Target, the 3-hydroxyacyl-[acyl-carrier-protein] dehydratase of Desulfoluna: MTATLSGVFCFDGADPLYEGHFPGNPVVPGSLVVEAFYKRLQEAGHAPIEAKNFRFRSFVPPGSYPYTVRCENGRAACRLFHGETPAVTGEMVLP

Starting binder, a 92-residue minibinder: MKRSLEELLEIARETARKAREEAEKEGKGNEALKEFAEILKEEDFEFDFRLDARGLREDDISFSAKFKGTEEDRRAALKIFDELMEELFGRL

A model of the two together, with the target as the first chain:
Amino acid sequence: MTATLSGVFCFDGADPLYEGHFPGNPVVPGSLVVEAFYKRLQEAGHAPIEAKNFRFRSFVPPGSYPYTVRCENGRAACRLFHGETPAVTGEMVLP
Amino acid sequence: MKRSLEELLEIARETARKAREEAEKEGKGNEALKEFAEILKEEDFEFDFRLDARGLREDDISFSAKFKGTEEDRRAALKIFDELMEELFGRL
């Protein structure tokens, strides 16, 4: 069965997880992007067991960014968009 | 874990410097990353890092990791990933 999730992730620049990572050029750590997808899939009732082939084509400053997750056959294809171009792509493996 | 998280972060920083050096010489950043992956297996983390392009071009770095199912383990794995990436790209 195929399902597509979509929405907007908000990465707030005041988040304590950014402490020590804002030396005047703030970008969202890759870990927070992966974590956002993980939590979104948990919200949808999944328990991801693996992140596969995440590519960070660009790093985004704090802000709000559209995403999609396409779930198919135990895999969840994740995309975070900066404008019309995916800034991050990857997959989560679902049990 | 046999090593502390701080020790693993220090190893990640050293690994990134070696991988950058390898990539600059002959586009072979993967040897240091393979060695680090073996160390991480000893710590019960399963990572796979690949640098597909020469010179650490941004769109050819990929990351894979298995999660152990606890939030604490996932956060530790992701923190190690962040440290490696920050050192590779010079961001803090």
């Amino acid at each position: 069965m195929t399902a597509t999730l979509s929405g907007v992730f908000c990465f707030d620049g005041a988040d304590p997880l950014y402490e020590g990572h804002f030396p005047g050029n703030p970008v969202v750590p890759g870990s927070l992007v992966v974590e956002a997808f993980y939590k979104r899939l948990q919200e949808a009732g999944h328990a991801p067991i693996e992140a596969k082939n995440f590519r960070f084509r660009s790093f985004v400053p704090p802000g709000s960014y559209p995403y999609t997750v396409r779930c198919e056959n135990g895999r969840a294809a994740c995309r975070l968009f900066h404008g019309e171009t995916p800034a991050v792509t990857g997959e989560m493996v679902l049990p | 874990m046999k090593r502390s998280l701080e020790e693993l972060l220090e190893i990640a920083r050293e690994t990134a410097r070696k991988a950058r050096e390898e990539a600059e010489k002959e586009g072979k950043g993967n040897e240091a990353l393979k060695e680090f992956a073996e160390i991480l297996k000893e710590e019960d983390f399963e990572f796979d890092f690949r640098l597909d392009a020469r010179g650490l071009r941004e769109d050819d770095i990929s990351f894979s990791a298995k999660f152990k199912g606890t939030e604490e383990d996932r956060r530790a794995a992701l923190k190690i990933f962040d440290e490696l990436m920050e050192e590779l790209f010079g961001r803090l």

The site combines a target strand, Ile49 to Phe56, with a helical stretch carrying Ser31, Val34, Glu35, Tyr38 and Lys39, and loops bearing Phe22 and Phe59. The binder pairs its second strand with the target's strand and lays its third helix alongside. All structures and binding effects here are computed, not measured, and may be mistaken.

Problem. Binder Met85, in the third helix, rests against target Phe59. If the binder carried M85L, would its predicted binding get stronger?

Solution. No, it stays about the same. Leu85 meets target Phe56 instead, while binder Leu92 takes up Phe59, so one hydrophobic contact seems to replace another. We keep the starting design.

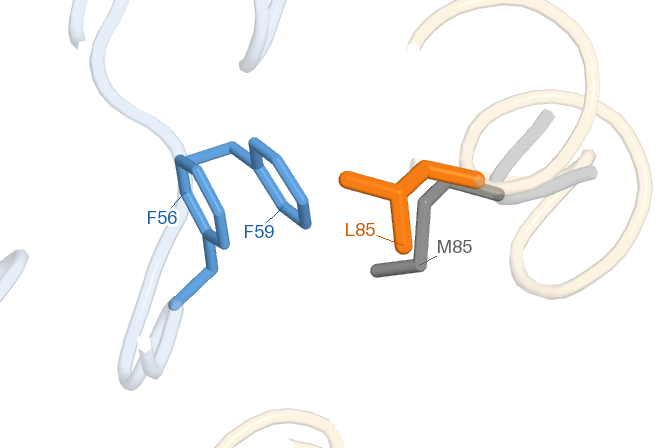
M85L beside target Phe56 and Phe59, with the old side chain gray, the new one orange and target residues blue. Each close-up shows one of several predicted models, with close polar atoms joined by dashes; the discussion ignores those that don't recur across predictions.

Problem. Binder Glu86 hydrogen-bonds to target His21, and nearby Phe89 has no steady contact. Say we engineer in E86I and F89V. Is the prediction gain, loss, or no real change?

Solution. No real change. Ile86 lies against target His21 and Phe22, and Val89 reaches target Phe59. The added packing may just repay the lost hydrogen bond. Neither substitution is kept.

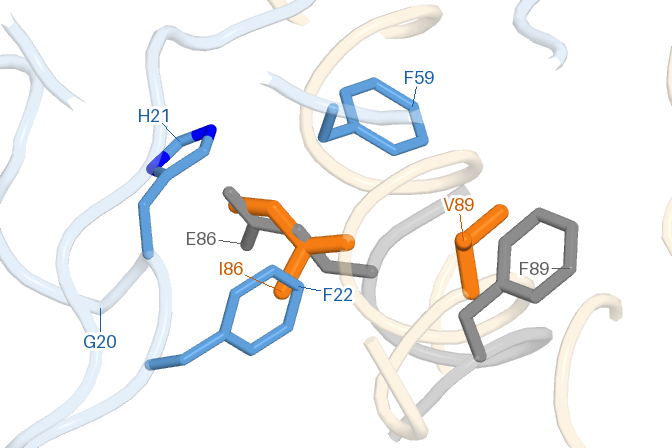
E86I and F89V with target Gly20, His21, Phe22 and Phe59.

Problem. Binder Ala65 pairs its backbone with target Ala51, and binder Arg75 sits near the like-charged target Lys39. How would you classify the predicted effect of A65L with R75K: enhancing, neutral, or detrimental?

Solution. Enhancing. Leu65 keeps the backbone pairing, Lys75 only grazes target Glu35, and binder Phe63 now nestles against target Val34, Phe54 and Phe56. Better seating of that ring and less repulsion could both help, though we cannot credit either substitution alone. This becomes the best design so far.

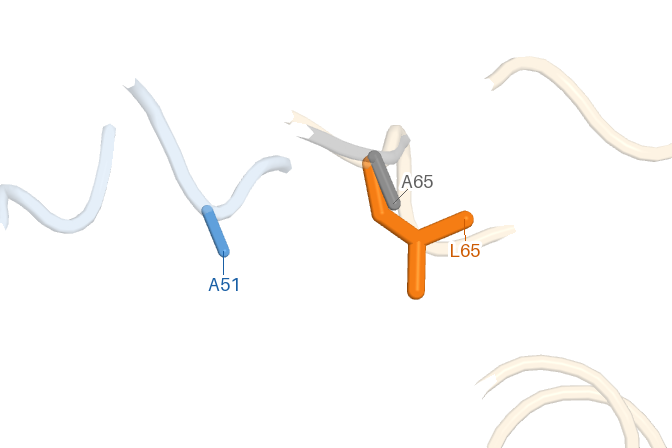
A65L beside target Ala51.

Problem. In the binder's loop, Asp52 has no steady contact and Glu58 leans on target Phe59. Might D52Q with E58R make this a weaker binder in the prediction?

Solution. Not weaker, just equivalent. Gln52 makes no lasting contact, while Arg58 hydrogen-bonds to the backbone of target Phe56 and Ser58 and lies against Phe56 and Phe59. Binder Phe63 loses target Val34, perhaps cancelling the benefit. We leave both behind.

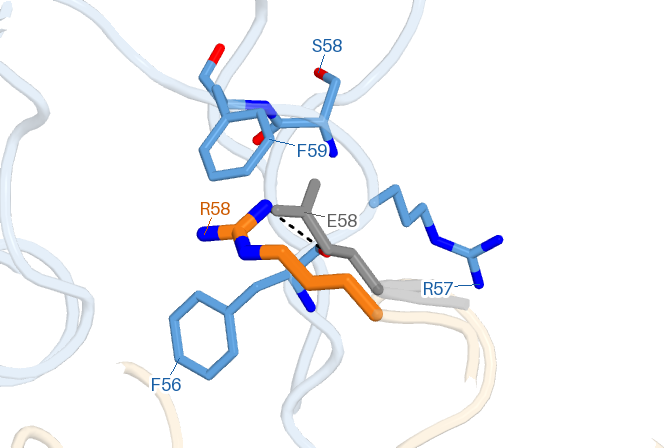
E58R with target Phe56, Arg57, Ser58 and Phe59.

Problem. Binder Arg74 forms a salt bridge with target Glu35, and both hydrogen-bonds to and rests on Tyr38, close to Lys39. Binder Arg91 only brushes target Phe22. Is the R74M, R91W variant worth synthesizing for tighter binding?

Solution. No, it is predicted to bind worse. Trp91 covers target Phe22, Val27 and Phe59, but Met74 retains only the packing on Tyr38. The lost polar bonds may outweigh the new hydrophobic contact.

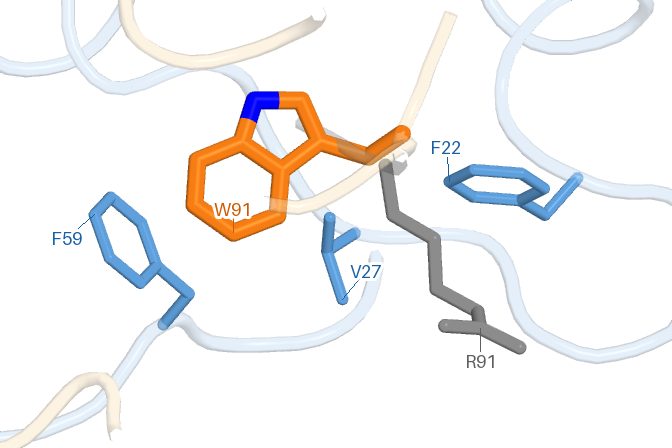
R91W with target Phe22, Val27 and Phe59, the old binder overlaid on the new pose.

Problem. Return to binder Arg74, bonded to target Glu35 and Tyr38. If the binder carried R74E alone, would its predicted binding get stronger?

Solution. No, it would weaken greatly. Glu74 hardly reaches Tyr38, and binder Glu71 loses its salt bridge to target Lys39. A shorter, negative side chain probably cannot serve a spot beside the negative Glu35.

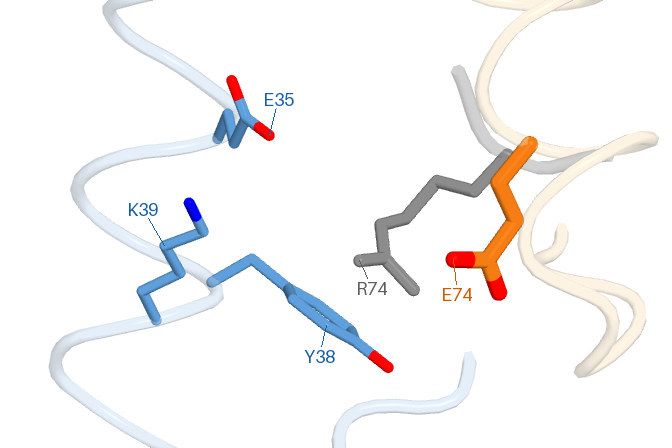
R74E with target Glu35, Tyr38 and Lys39.

Problem. Binder Glu71 bridges to target Lys39 but also sits near target Glu35. Say we introduce E71D. Do you expect gain, loss, or no real change?

Solution. No real change is predicted. The shorter Asp71 makes no steady contact, giving up an attraction and a repulsion that may have roughly balanced. Glu71 stays.

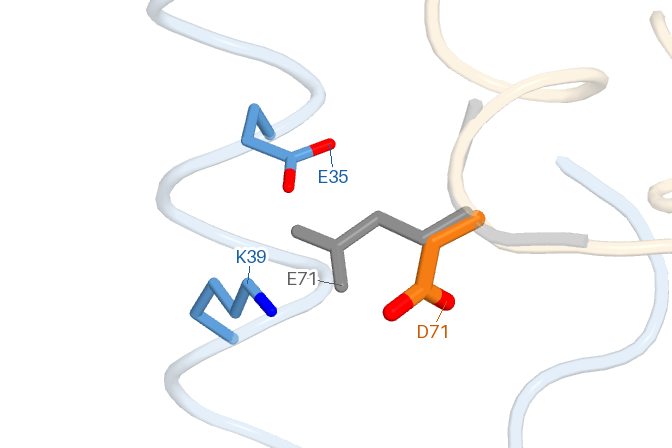
E71D with target Glu35 and Lys39.

Problem. Leu92, the binder's last residue, just grazes target His21 and Phe22. Is the computed effect of L92I on affinity enhancing, neutral, or detrimental?

Solution. Neutral. Ile92 has no lasting contact, and there was apparently little to lose at this tip. The substitution is set aside.

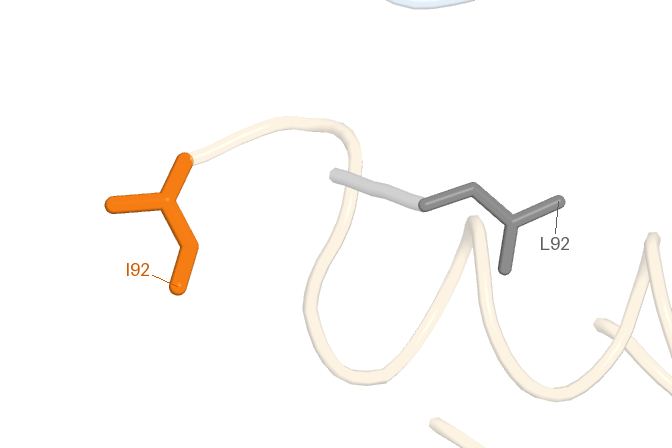
L92I, the old binder overlaid on the new pose, with no target residue near enough to draw.

Problem. Again binder Arg74 holds target Glu35 and Tyr38, and binder Arg91 brushes target Phe22. Could you tell me whether R74K with R91L weakens predicted binding?

Solution. Yes, it does. Leu91 finds target Phe59, and Lys74 hydrogen-bonds to Tyr38 but forms no bridge to Glu35. Binder Glu71 also loses target Lys39. Positive charge alone seems insufficient: arginine's longer, forked end may be needed to serve both partners, though R91L could share the blame.

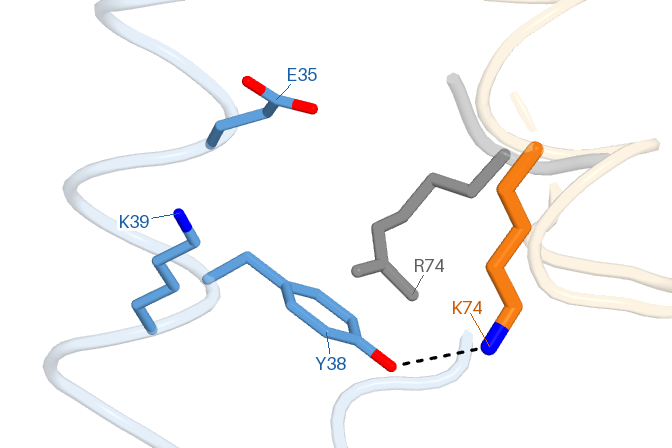
R74K with target Glu35, Tyr38 and Lys39.

Problem. Binder Glu71 and Arg74 form salt bridges with target Lys39 and Glu35, respectively. Is the E71Y, R74M variant worth making if we want tighter binding?

Solution. No, its predicted binding is far worse. Tyr71 hydrogen-bonds to Glu35 and Lys39, and both new side chains press against target Glu35 and Tyr38. Yet both salt bridges are gone, and neutral contacts appear to be a poor replacement on this charged patch.

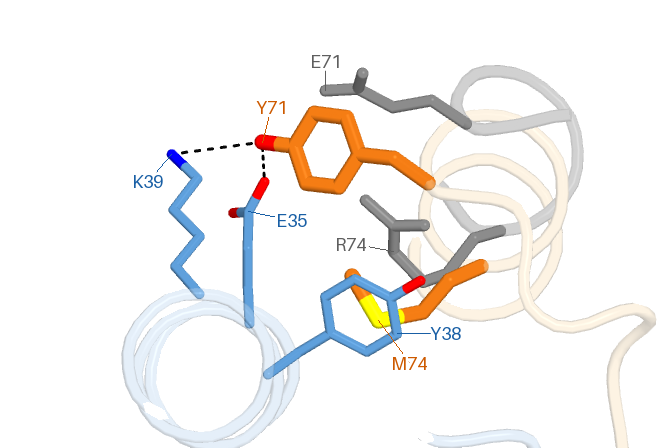
E71Y and R74M with target Glu35, Tyr38 and Lys39.

Problem. Binder Ile61, in the second strand, lightly touches target Phe54, Arg55 and Phe56, while binder Glu86 currently has no steady partner. With I61V and E86M, would predicted binding get stronger?

Solution. No, it would weaken instead. Val61 makes the same faint contacts and Met86 merely skims target His21. The contacts do not explain the loss, and we keep neither substitution.

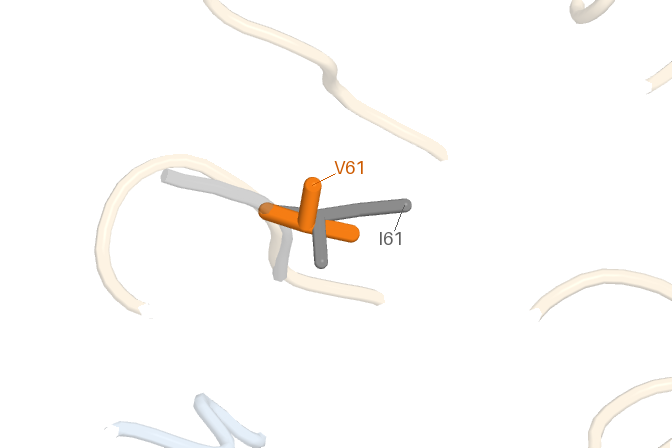
I61V, with no target residue close enough to draw.

Problem. Binder Leu78, in the third helix, sits against target Ser31 and Val34. Say we build in L78V. Gain, loss, or no real change in modelled binding?

Solution. Loss. Val78 reaches only Ser31. Binder Phe63 also loses Val34, Glu71 its salt bridge, and Arg74 its hydrogen bond to target Tyr38. Leucine's extra reach probably seats the helix for its neighbours too.

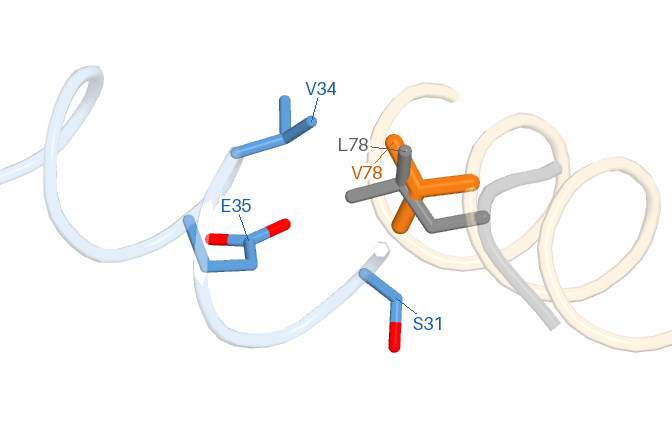
L78V with target Ser31, Val34 and Glu35.

Problem. Binder Asp60, in the loop before the second strand, now makes only glancing contact with target Arg55. Would you class D60S as enhancing, neutral, or detrimental to predicted affinity?

Solution. Enhancing. Ser60 touches Arg55 just as lightly, and the one new feature, binder Arg54 approaching that same positive residue, hardly explains a gain. Serine may suit the loop's shape better. With D60S added, this is the best design so far.

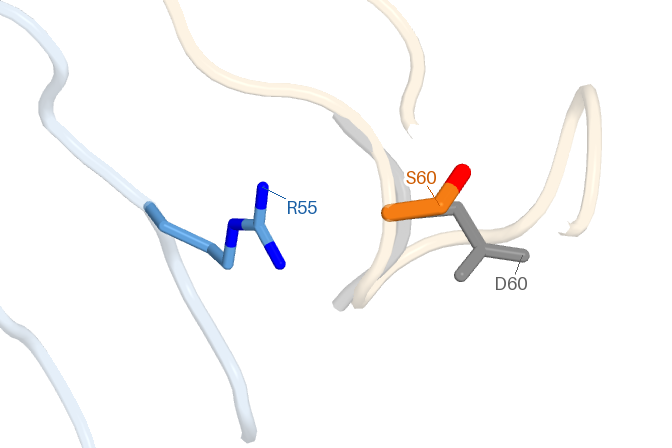
D60S beside target Arg55.

Problem. Binder Met85 still rests on target Phe59. Does M85L, made now on this background, give a weaker binder in the prediction?

Solution. Yes, a much weaker one. Leu85 contacts target Phe56 and Phe59, but binder Glu58 loses Phe59 and binder Asp59 loses target Arg57. The branched side chain may unsettle the loop as it now sits. A substitution that was neutral earlier need not remain so.

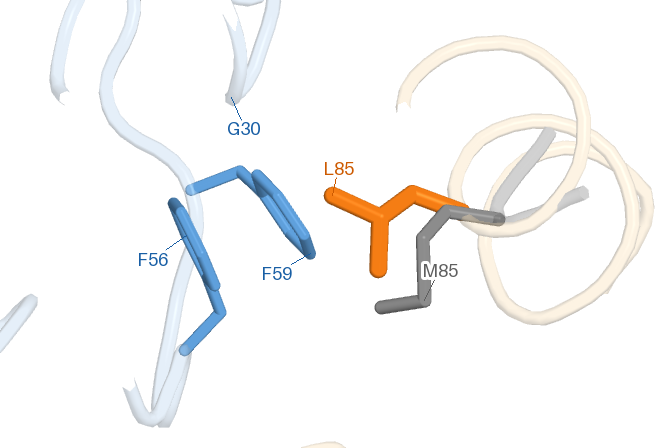
M85L with target Gly30, Phe56 and Phe59.

Problem. Binder Ser62 lies against target Asn53 and Arg55, and Met85 against target Phe59. Is S62E with M85L worth synthesizing for tighter binding?

Solution. No, it is expected to bind worse. Both positions keep their partners, but binder Glu58 and Asp59 again lose theirs. The drop is smaller than with M85L alone, so a negative charge near Arg55 may compensate somewhat, although no salt bridge appears.

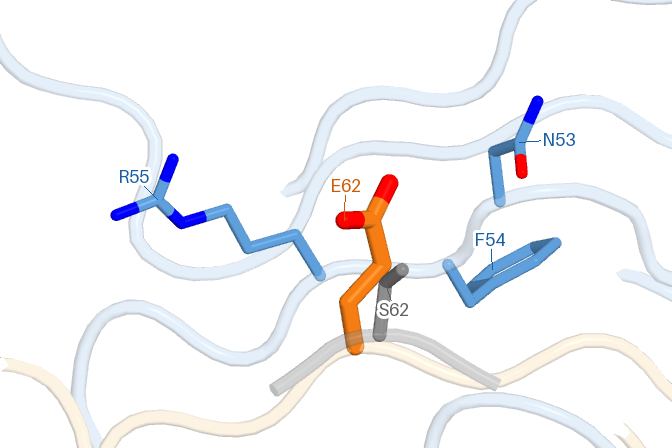
S62E with target Asn53, Phe54 and Arg55.

Problem. Binder Ile61 skims target Phe54, Arg55 and Phe56, and binder Phe89 has no steady contact. If the binder carried I61V and F89L, would predicted binding strengthen?

Solution. No, it would fall sharply. Val61 pairs its backbone with target Phe56 and Leu89 reaches target Phe59, but binder Glu58, Asp59 and Ser62 each lose a contact. The loop seems to shift, though this pair cannot tell us which substitution is responsible.

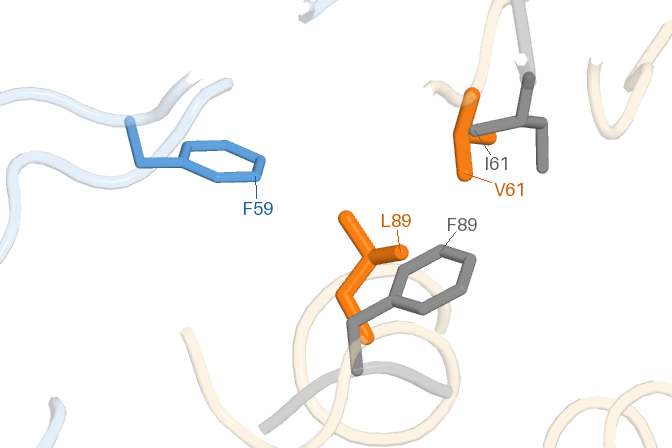
I61V and F89L with target Phe59.

Problem. Say we make only I61V, at that same lightly touching strand position. Gain, loss, or no real change in predicted binding?

Solution. A large loss. Valine's faint contacts match isoleucine's, yet binder Glu58 comes away from target Phe59. The single carbon removed may support the binder's own strand and loop, something the target contacts cannot confirm.

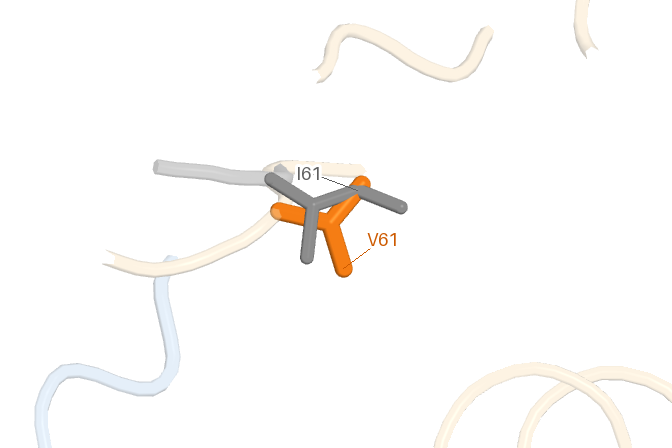
I61V, with no target residue within drawing range.

Problem. Now take binder Phe89, which has no steady target partner. Is F89L by itself enhancing, neutral, or detrimental in the prediction?

Solution. Strongly detrimental. Leu89 gains target Phe59, but binder Glu58 loses it, and binder Asp52 loses a salt bridge to target Arg55. Phe89 may help position the loop from within. Since valine was tolerated here alongside E86I, the need probably depends on context.

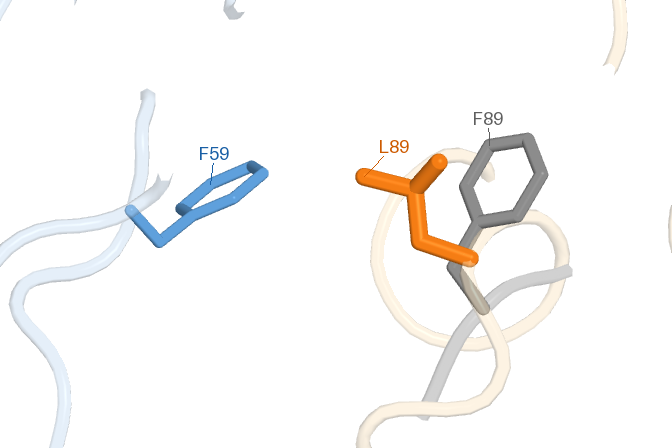
F89L beside target Phe59.

Problem. Binder Met85 touches target Phe59, while Phe89 stays clear. Would M85L and F89L together make a weaker predicted binder?

Solution. Yes, far weaker. Both leucines and binder Glu86 gather on Phe59, and Leu85 also meets target Phe56, but binder Glu58 is again displaced. Neither substitution rescues the other, and crowding this ring from the helix apparently costs the loop its place.

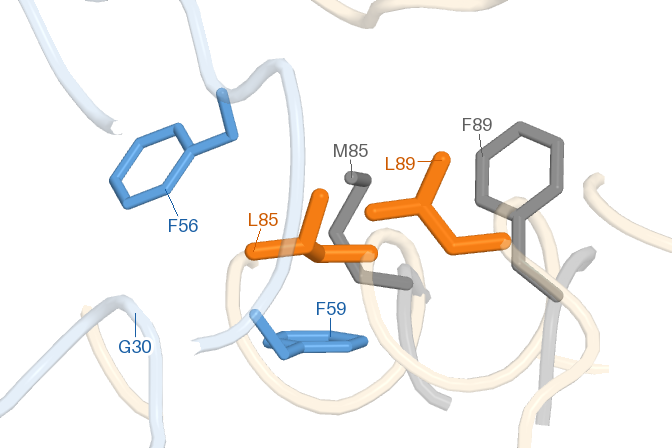
M85L and F89L with target Gly30, Phe56 and Phe59.

The best design overall carries D60S, A65L and R75K. Its modelled interface is confident, and it is predicted to bind far better than the start.

Final binder: MKRSLEELLEIARETARKAREEAEKEGKGNEALKEFAEILKEEDFEFDFRLDARGLREDSISFSLKFKGTEEDRKAALKIFDELMEELFGRL

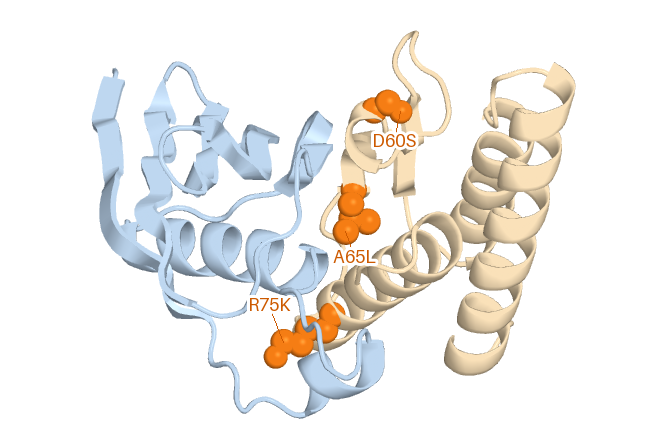
The final complex, target pale blue and binder pale orange, with side chains that differ from the start as orange spheres.

What does this target want? The predictions favor a binder strand, Phe63 to Phe67, paired backbone to backbone with target Ile49, Ala51, Asn53 and Phe54, with an aromatic ring at each end. Binder Phe63 sits against target Val34, Phe54 and Phe56, and Phe67 against the patch around target Tyr38 and Met92, though neither ring was itself substituted.

On the binder's helix, they favor arginine at 74 to engage target Glu35 and Tyr38, and leucine's reach at 78 for target Val34. Binder Phe81 adds packing on target Phe56, and Asp82 hydrogen-bonds to target Ser31. Leu65 and Lys75 are favored as a pair, as is a small, neutral serine at 60.

With that serine in place, the predictions favor keeping binder Ile61, Met85 and Phe89, which seem to hold the loop so that binder Glu58 rests on target Phe59. They argue against removing or reversing the charge at 74, shortening 61 or 78, and adding hydrophobic contacts around Phe59 at the expense of that loop.